Mutating a minibinder against a Zooshikella N-acetyltransferase

The target was an N-acetyltransferase from Zooshikella ganghwensis, or possibly one domain of it. The site lay mainly along its C-terminal strands and neighbouring loops and helices, where a 92-residue minibinder paired with it backbone to backbone. All structures and binding effects here were computed, and none were measured.

Target sequence: MEILVGKRSHVEAITEIFNHYILTSNARFEEEIFTYENRLEWFLQFNPDTRHQIYVAQTHNEVLGFACSQPYRPSMAFSETVEVTIYLRENAKGAGIGTALYTSLFSALSTQRVHRALCGIALPNDASVNFHKRFGFSEVGVFNEYVRAC

Starting binder: GLILVPLEVDIAPDEEDPEAVKAAVREAIREVRAQGGNDSPPVGVILAMDLDDDHPFLVFEMRLSEAQRAELERRLRAILPGGRSFEITRLN

In silico complex, binder last:
Amino acid sequence: MEILVGKRSHVEAITEIFNHYILTSNARFEEEIFTYENRLEWFLQFNPDTRHQIYVAQTHNEVLGFACSQPYRPSMAFSETVEVTIYLRENAKGAGIGTALYTSLFSALSTQRVHRALCGIALPNDASVNFHKRFGFSEVGVFNEYVRAC
Amino acid sequence: GLILVPLEVDIAPDEEDPEAVKAAVREAIREVRAQGGNDSPPVGVILAMDLDDDHPFLVFEMRLSEAQRAELERRLRAILPGGRSFEITRLN
Repeated sequence: MEILVGKRSHVEAITEIFNHYILTSNARFEEEIFTYENRLEWFLQFNPDTRHQIYVAQTHNEVLGFACSQPYRPSMAFSETVEVTIYLRENAKGAGIGTALYTSLFSALSTQRVHRALCGIALPNDASVNFHKRFGFSEVGVFNEYVRAC
Repeated sequence: GLILVPLEVDIAPDEEDPEAVKAAVREAIREVRAQGGNDSPPVGVILAMDLDDDHPFLVFEMRLSEAQRAELERRLRAILPGGRSFEITRLN
């Protein structure tokens, strides 16, 4: 298993991982899956020289998961806040891959102007909440309606 | 109508009882939402890390009327006087 900076060649697998969560979870409140073209356009926001980055975990060229940092809000008040997202394939859970992805992502972010990383988790999802707390996140608030995925 | 109101509240690192301040902020939010009849329970949690400083803070995303937003701001100023800070914005 290796962690790589995400590349265009990873976008098909990233799209599949997103769509799995859309089809099997109410966490994203989406009724339609993403097209490849939609996620390719979304992928263009990431650049390793900025606070908006994406990392991929893979083995034998099979993508197992990804983690990324994105803009939180367009306001100047949030310009140094990133929203982080992490998704793993079902067969990749419980093997330390999430920790490896976030370790690489947060190491890269440490060289950027980032004050805060936020992650919204739709409830119930004890596994994700516990994983984030173990990594070093704390619960700081709530949201009252589902947010559309980009 | 309702507007999207992100709220970020920073609690001073030397605050004697940061949990009491957090509870007061949560209660103010609950009361303001109840007054407007839009107090349905939250659907998710916001988790966070500070990467350059480790001090208590809260983050909320709410839909409020402008009257609710203004009232919440007034209540937060009473809970978080001068030496504490919060950011409350609205998105058009």

Each step mutated the parent sequence, meaning the best binder up to that point.

1. Ala48→Gly and Met49→Phe changed the binder's second strand, where Ala48 touched target Val140 and Met49 touched Phe135, Gly136 and Phe137. Relative to the parent sequence, the pair was predicted to make a better binder, and both were kept. Gly48 gave up Val140, while Phe49 held the methionine's contacts and added target Phe106. An aromatic ring plausibly suited this phenylalanine cluster, though neither mutation was tested alone.

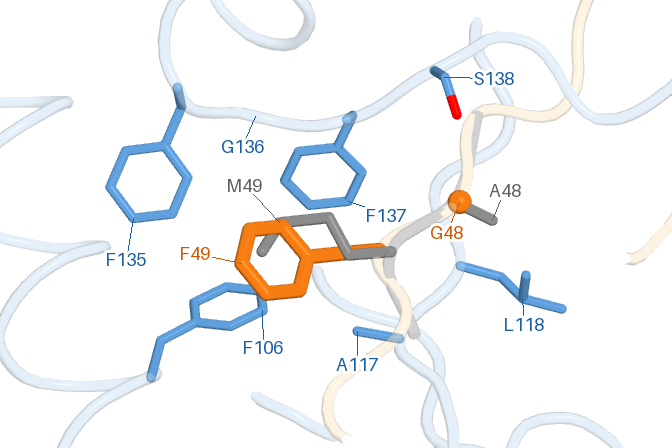
Met49→Phe and Ala48→Gly near target Phe106, Phe135, Phe137 and Ser138, with old side chains gray, new ones orange and target residues blue. The close-ups each come from a single predicted structure, whose polar contacts are dashed; a bond that most other predictions lack is treated as absent in the text.

2. Leu47→Arg replaced a side chain lying against target Ile121, His132, Phe137, Ser138 and Glu139. The predicted outcome was far looser binding than the parent sequence, so it was dropped. The variant could not be placed reliably on the target. A long, charged side chain probably fitted this largely hydrophobic pocket badly.

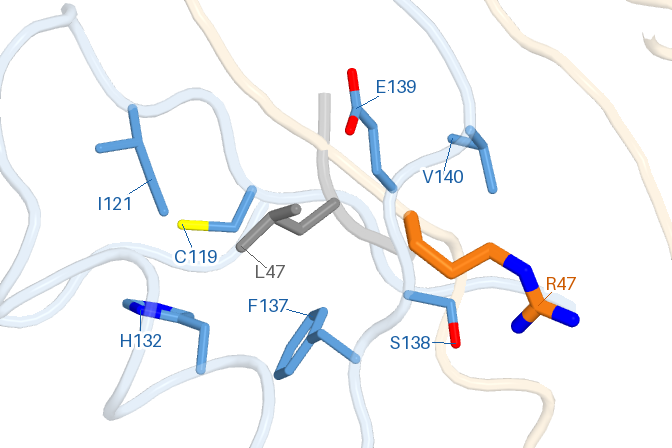
Leu47→Arg among target Ile121, His132, Phe137 and Glu139.

3. Asp54→Glu altered a loop residue with no lasting target contact, and Glu87→Ala shortened one resting on target Ala77. With both in place, binding was expected to stay about level, and the parent sequence stood. Glu54 still found no partner, and Ala87 only grazed Ala77 and Phe78, suggesting that both positions were peripheral.

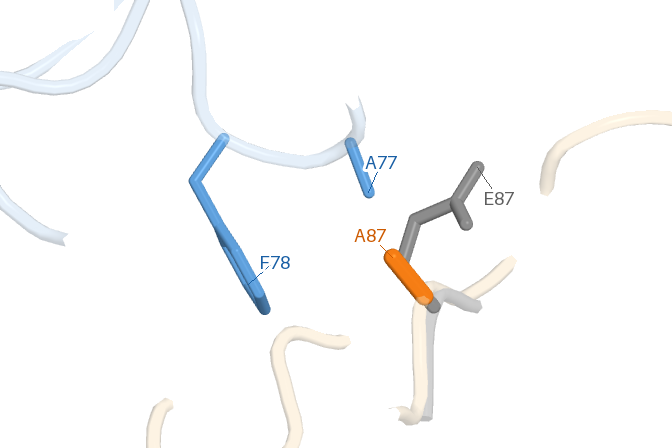
Glu87→Ala beside target Ala77 and Phe78.

4. Val43→Ala came with Gly48→Asp. Val43 lay along target Phe143 through Tyr146, and Gly48 made only a backbone hydrogen bond to target Ser138. The mutations were predicted to make a poorer binder and were discarded. Ala43 kept the valine's contacts, but Asp48 pressed on target Leu118 and Val140, which binder Ile46 stopped touching. A carboxylate between hydrophobic residues seemed the likelier problem.

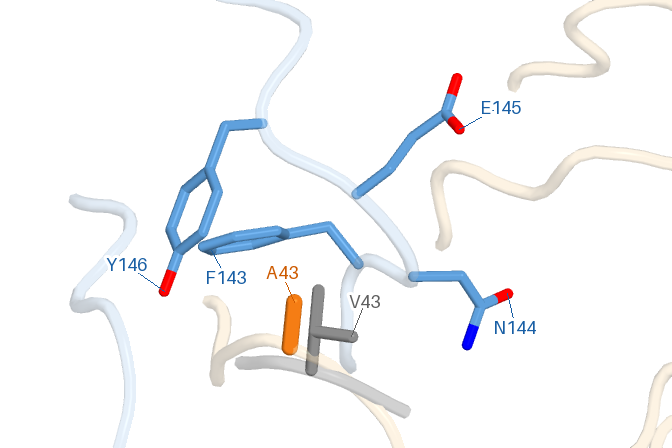
Val43→Ala alongside target Phe143, Asn144, Glu145 and Tyr146.

5. Arg33→Gly removed a helix side chain touching target Asn144, and Phe60→Val shrank a third-strand residue covering target Gly141 and Val142. This variant was modelled as much looser than the parent sequence, which stayed. Neither new residue held a steady target contact. Lost packing could explain that, as could glycine destabilizing the binder's helix.

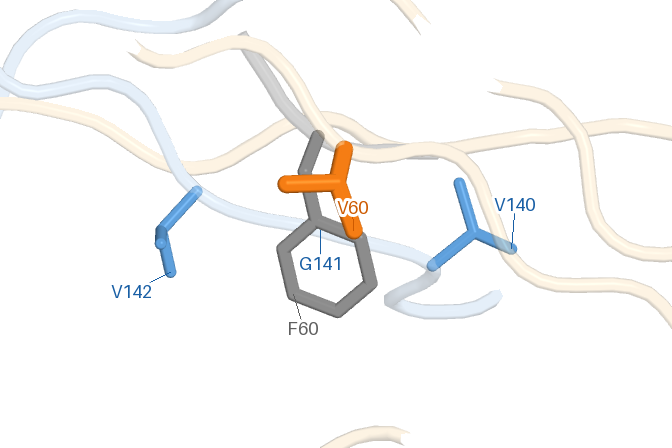
Phe60→Val near target Val140, Gly141 and Val142.

6. Ile46→Tyr enlarged a second-strand residue touching target Leu118 and Val140 through Phe143. Binding was expected to increase, and the variant became the parent sequence. Tyr46 kept its backbone hydrogen bonds and traded packing on Leu118 and Val140 for target Gly120. Having no side chains, Gly120 and Gly141 probably offered a flat floor that a ring covered better.

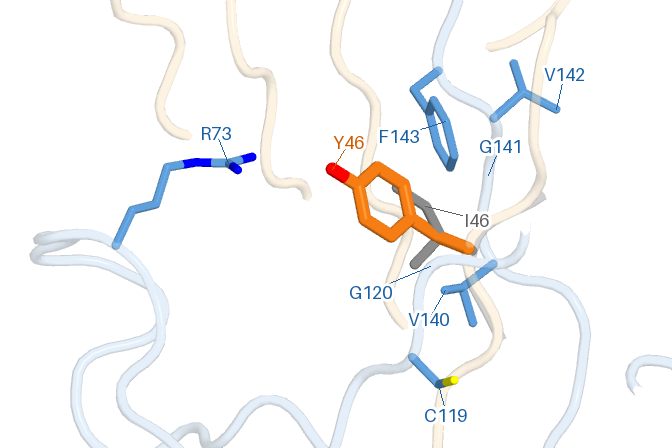
Ile46→Tyr with target Gly120, Gly141, Val142 and Phe143.

7. Val59→Ile and Met62→Asn changed the third strand, where Val59 sat against target Phe78, Leu118 and Val140, and Met62 just brushed Asn144. Together they were predicted to make a much poorer binder and were not kept. Ile59 lost Phe78, Asn62 remained marginal, and binder Tyr46 slipped off target Val142. These small shifts did not readily explain so large a drop.

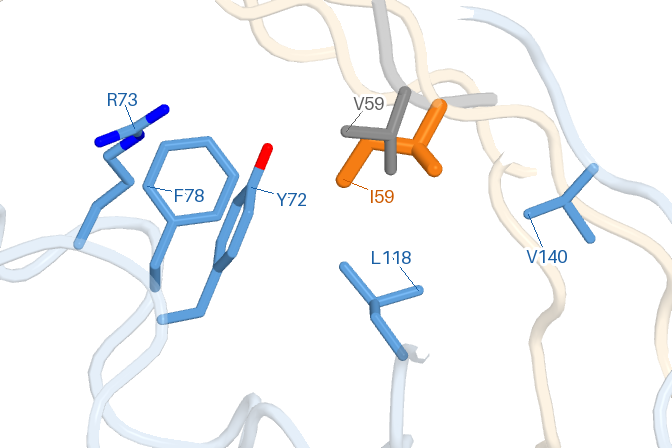
Val59→Ile near target Phe78, Leu118 and Val140.

8. Phe57→Ile removed a ring nestled among target Phe78, Arg116, Leu118 and Val140. The prediction was far looser binding, leaving the parent sequence unchanged. No dependable bound arrangement emerged. Isoleucine is hydrophobic too, so the ring's reach and flat shape probably mattered.

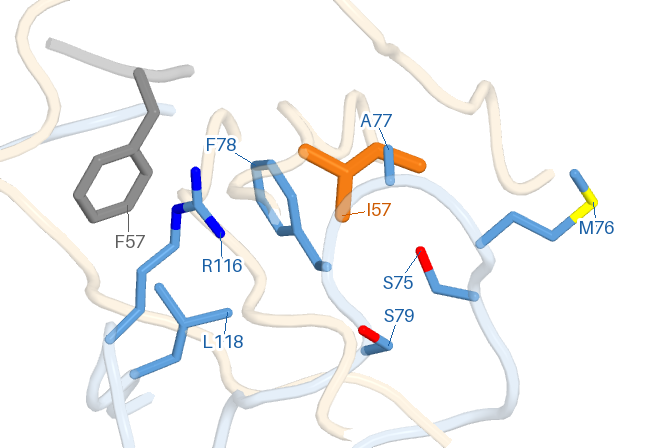
Phe57→Ile laid onto the parent's pose, near target Phe78, Arg116 and Leu118.

9. Gly44→Leu added a side chain where the binder had only a backbone hydrogen bond to target Phe143. Binding was expected to decrease sharply, and the mutation was dropped. Leu44 reached target Phe29, Ile121, Ala122 and Phe143, but binder Tyr46 shifted from Gly141 and Val142 toward Glu83 and Cys119. The bulk apparently disturbed a close fit despite adding contacts.

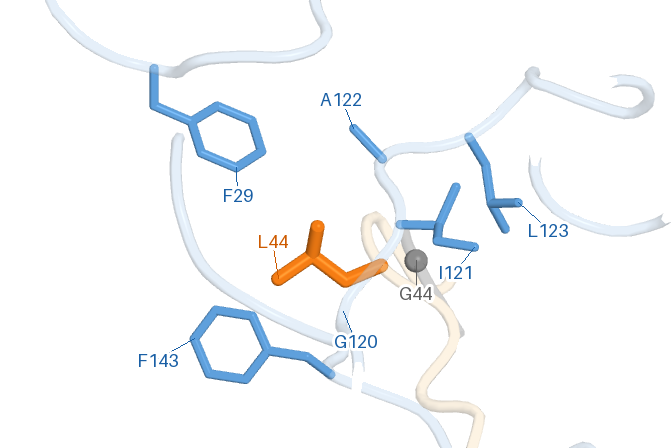
Gly44→Leu among target Phe29, Ile121, Ala122 and Phe143.

10. Asp10→Ser removed a salt bridge to target Arg116, while Leu47→Asp changed the leucine beside target Ile121, His132 and Phe137. The pair was predicted to make a far poorer binder than the parent sequence and was set aside. The complex could not be modelled with confidence. As in step 2, a charge in the leucine's pocket was a likely cause, though the missing salt bridge may have contributed.

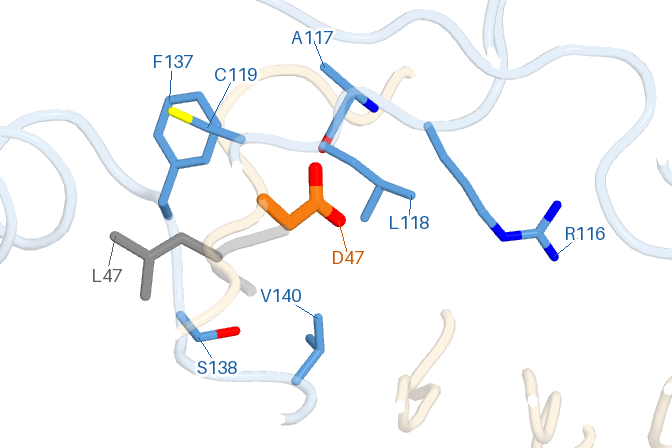
Leu47→Asp laid onto the parent's pose, near target Cys119, Phe137 and Ser138.

11. Val45→Ile changed a residue touching target Leu123, and Phe57→Pro replaced the ring against target Phe78, Arg116, Leu118 and Val140. Modelled binding came out much looser, so neither was kept. Ile45 added target Glu139, whereas Pro57 retained only Arg116. Given step 8, losing the ring probably dominated, and proline also tends to disrupt strands.

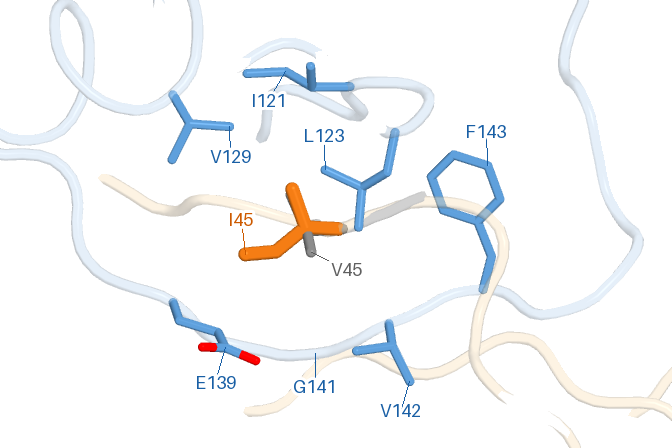
Val45→Ile near target Ile121, Leu123 and Glu139.

12. Pro42→Tyr and Leu51→Ala changed the loops flanking the second strand. Pro42 touched target Val142, and Leu51 touched Phe106, Val114, His115 and Arg116. Binding was expected to decrease, and the parent sequence remained. Tyr42 spread onto Phe143 and Asn144, but Ala51 held only His115. Losing either the leucine's hydrophobic packing or the proline's rigidity could have been responsible.

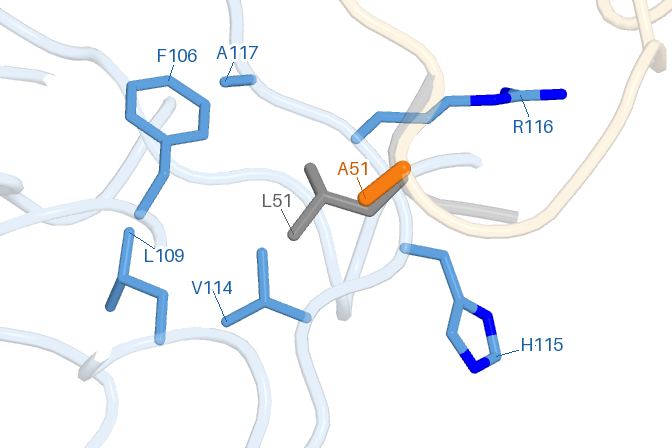
Leu51→Ala near target Phe106, Val114, His115 and Arg116.

13. Pro42→Thr changed only the proline resting on target Val142. It was predicted to make a much poorer binder and was discarded. Thr42 kept that contact and hydrogen-bonded to target Asn144, yet binder Tyr46 lost Val142. The new bond did not compensate, perhaps because proline had held the entrance to the strand in shape.

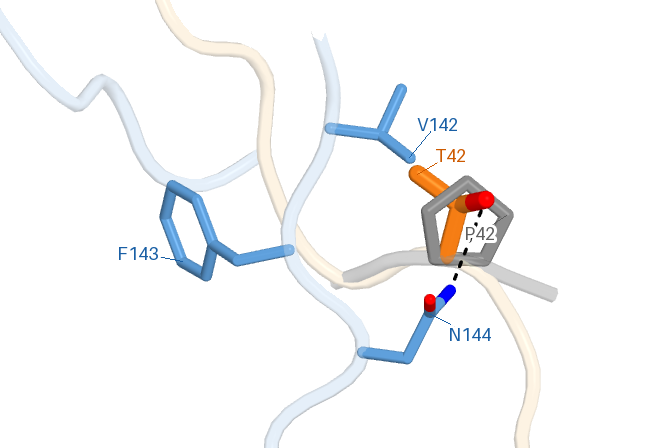
Pro42→Thr beside target Val142, Phe143 and Asn144.

14. Pro6→Tyr replaced a first-strand residue touching target Arg73, and Val43→Arg replaced the valine along target Phe143 through Tyr146. The predicted outcome was tighter binding, and both entered the parent sequence. Tyr6 added packing and a hydrogen bond with target Tyr72. Arg43 let go of Glu145 and Tyr146, while binder Glu61 gained hydrogen bonds to the backbone of target Asn144 and Glu145. Either mutation might have supplied the gain.

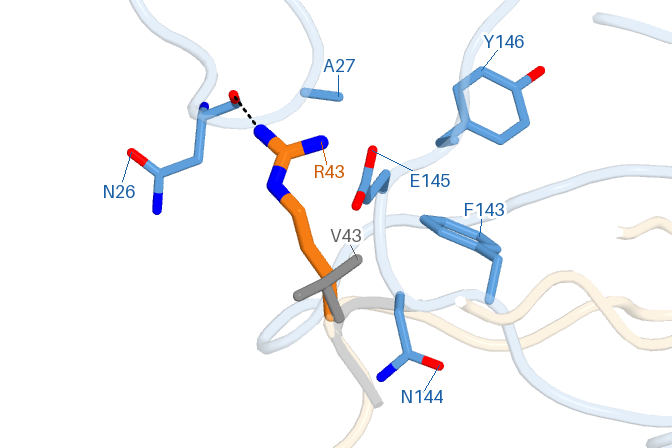
Val43→Arg near target Phe143, Asn144, Glu145 and Tyr146.

15. Tyr6→Ile removed the ring that touched target Tyr72 and Arg73 and hydrogen-bonded to Tyr72. Binding was expected to stay about level, so the parent sequence kept its tyrosine. Ile6 touched only Arg73. The Tyr72 interactions therefore seemed dispensable, and the gain in step 14 may have come from Arg43 or simply from removing a strand proline.

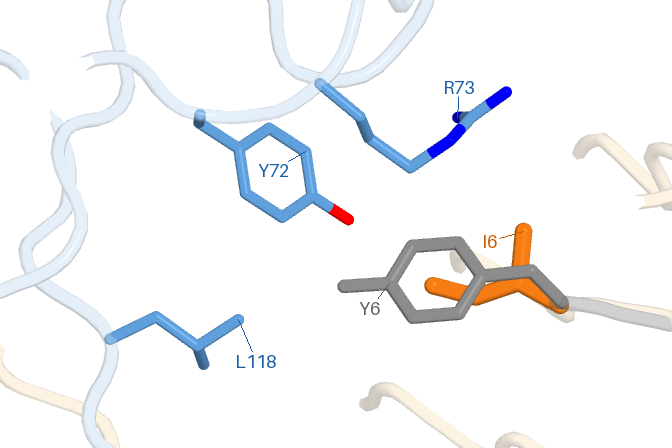
Tyr6→Ile beside target Tyr72 and Arg73.

16. Arg43→Ala trimmed a residue against target Phe143 and Asn144, and Tyr46→Thr removed the ring spanning target Leu118, Gly120, Gly141 through Phe143, and Tyr146. The pair was predicted to make a far poorer binder and was dropped. Ala43 preserved the arginine's contacts, but Thr46 packed only against Leu118, Val140 and Gly141. In line with step 6, the lost ring was the likelier cause.

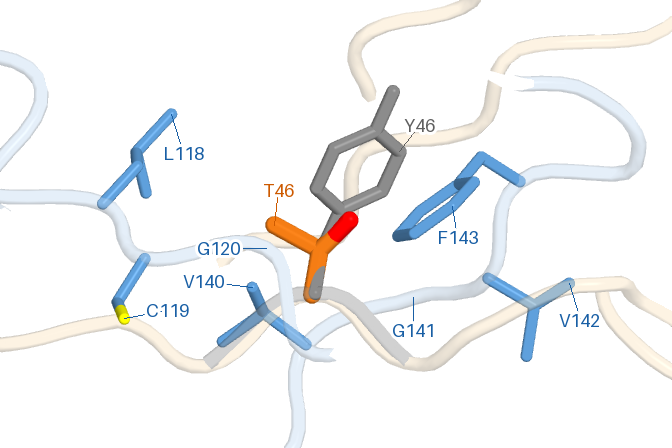
Tyr46→Thr with target Leu118, Gly120, Gly141 and Phe143.

The best design came from step 14 and carried Pro6→Tyr, Val43→Arg, Ile46→Tyr, Ala48→Gly and Met49→Phe. It had a confidently modelled interface and was predicted to bind far better than the starting binder.

Final binder: GLILVYLEVDIAPDEEDPEAVKAAVREAIREVRAQGGNDSPPRGVYLGFDLDDDHPFLVFEMRLSEAQRAELERRLRAILPGGRSFEITRLN

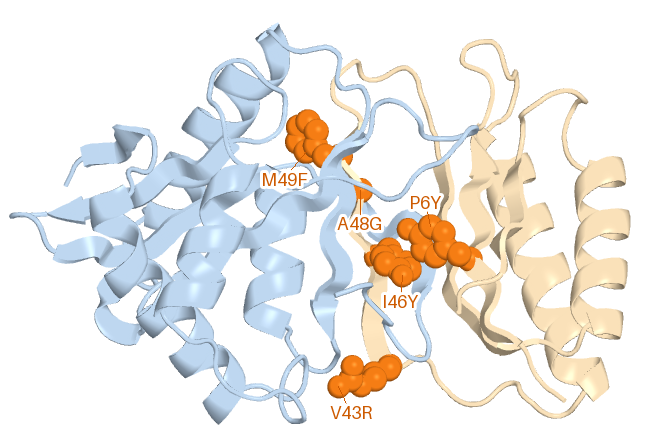
The final complex, with the target pale blue, the binder pale orange and side chains differing from the start as orange spheres.

For this target, the predictions favored a binder strand at positions 43 to 49 hydrogen-bonded to the target's backbone, supported by a neighbouring strand at 57 to 61. The clearest side-chain preferences were tyrosine at 46 over target Gly120 and Gly141, leucine at 47 against Ile121 and Phe137, and phenylalanine at 57 beside Phe78 and Arg116, with glycine at 44 and proline at 42. Paired mutations gave weaker support for binder Gly48, Phe49, Leu51 and Phe60, while positions 6, 54 and 87 looked tolerant. The predictions argued against charge at 47 and probably 48, bulk at 44, and removing the rings at 46 or 57. Added contacts did not make up for disturbing that core.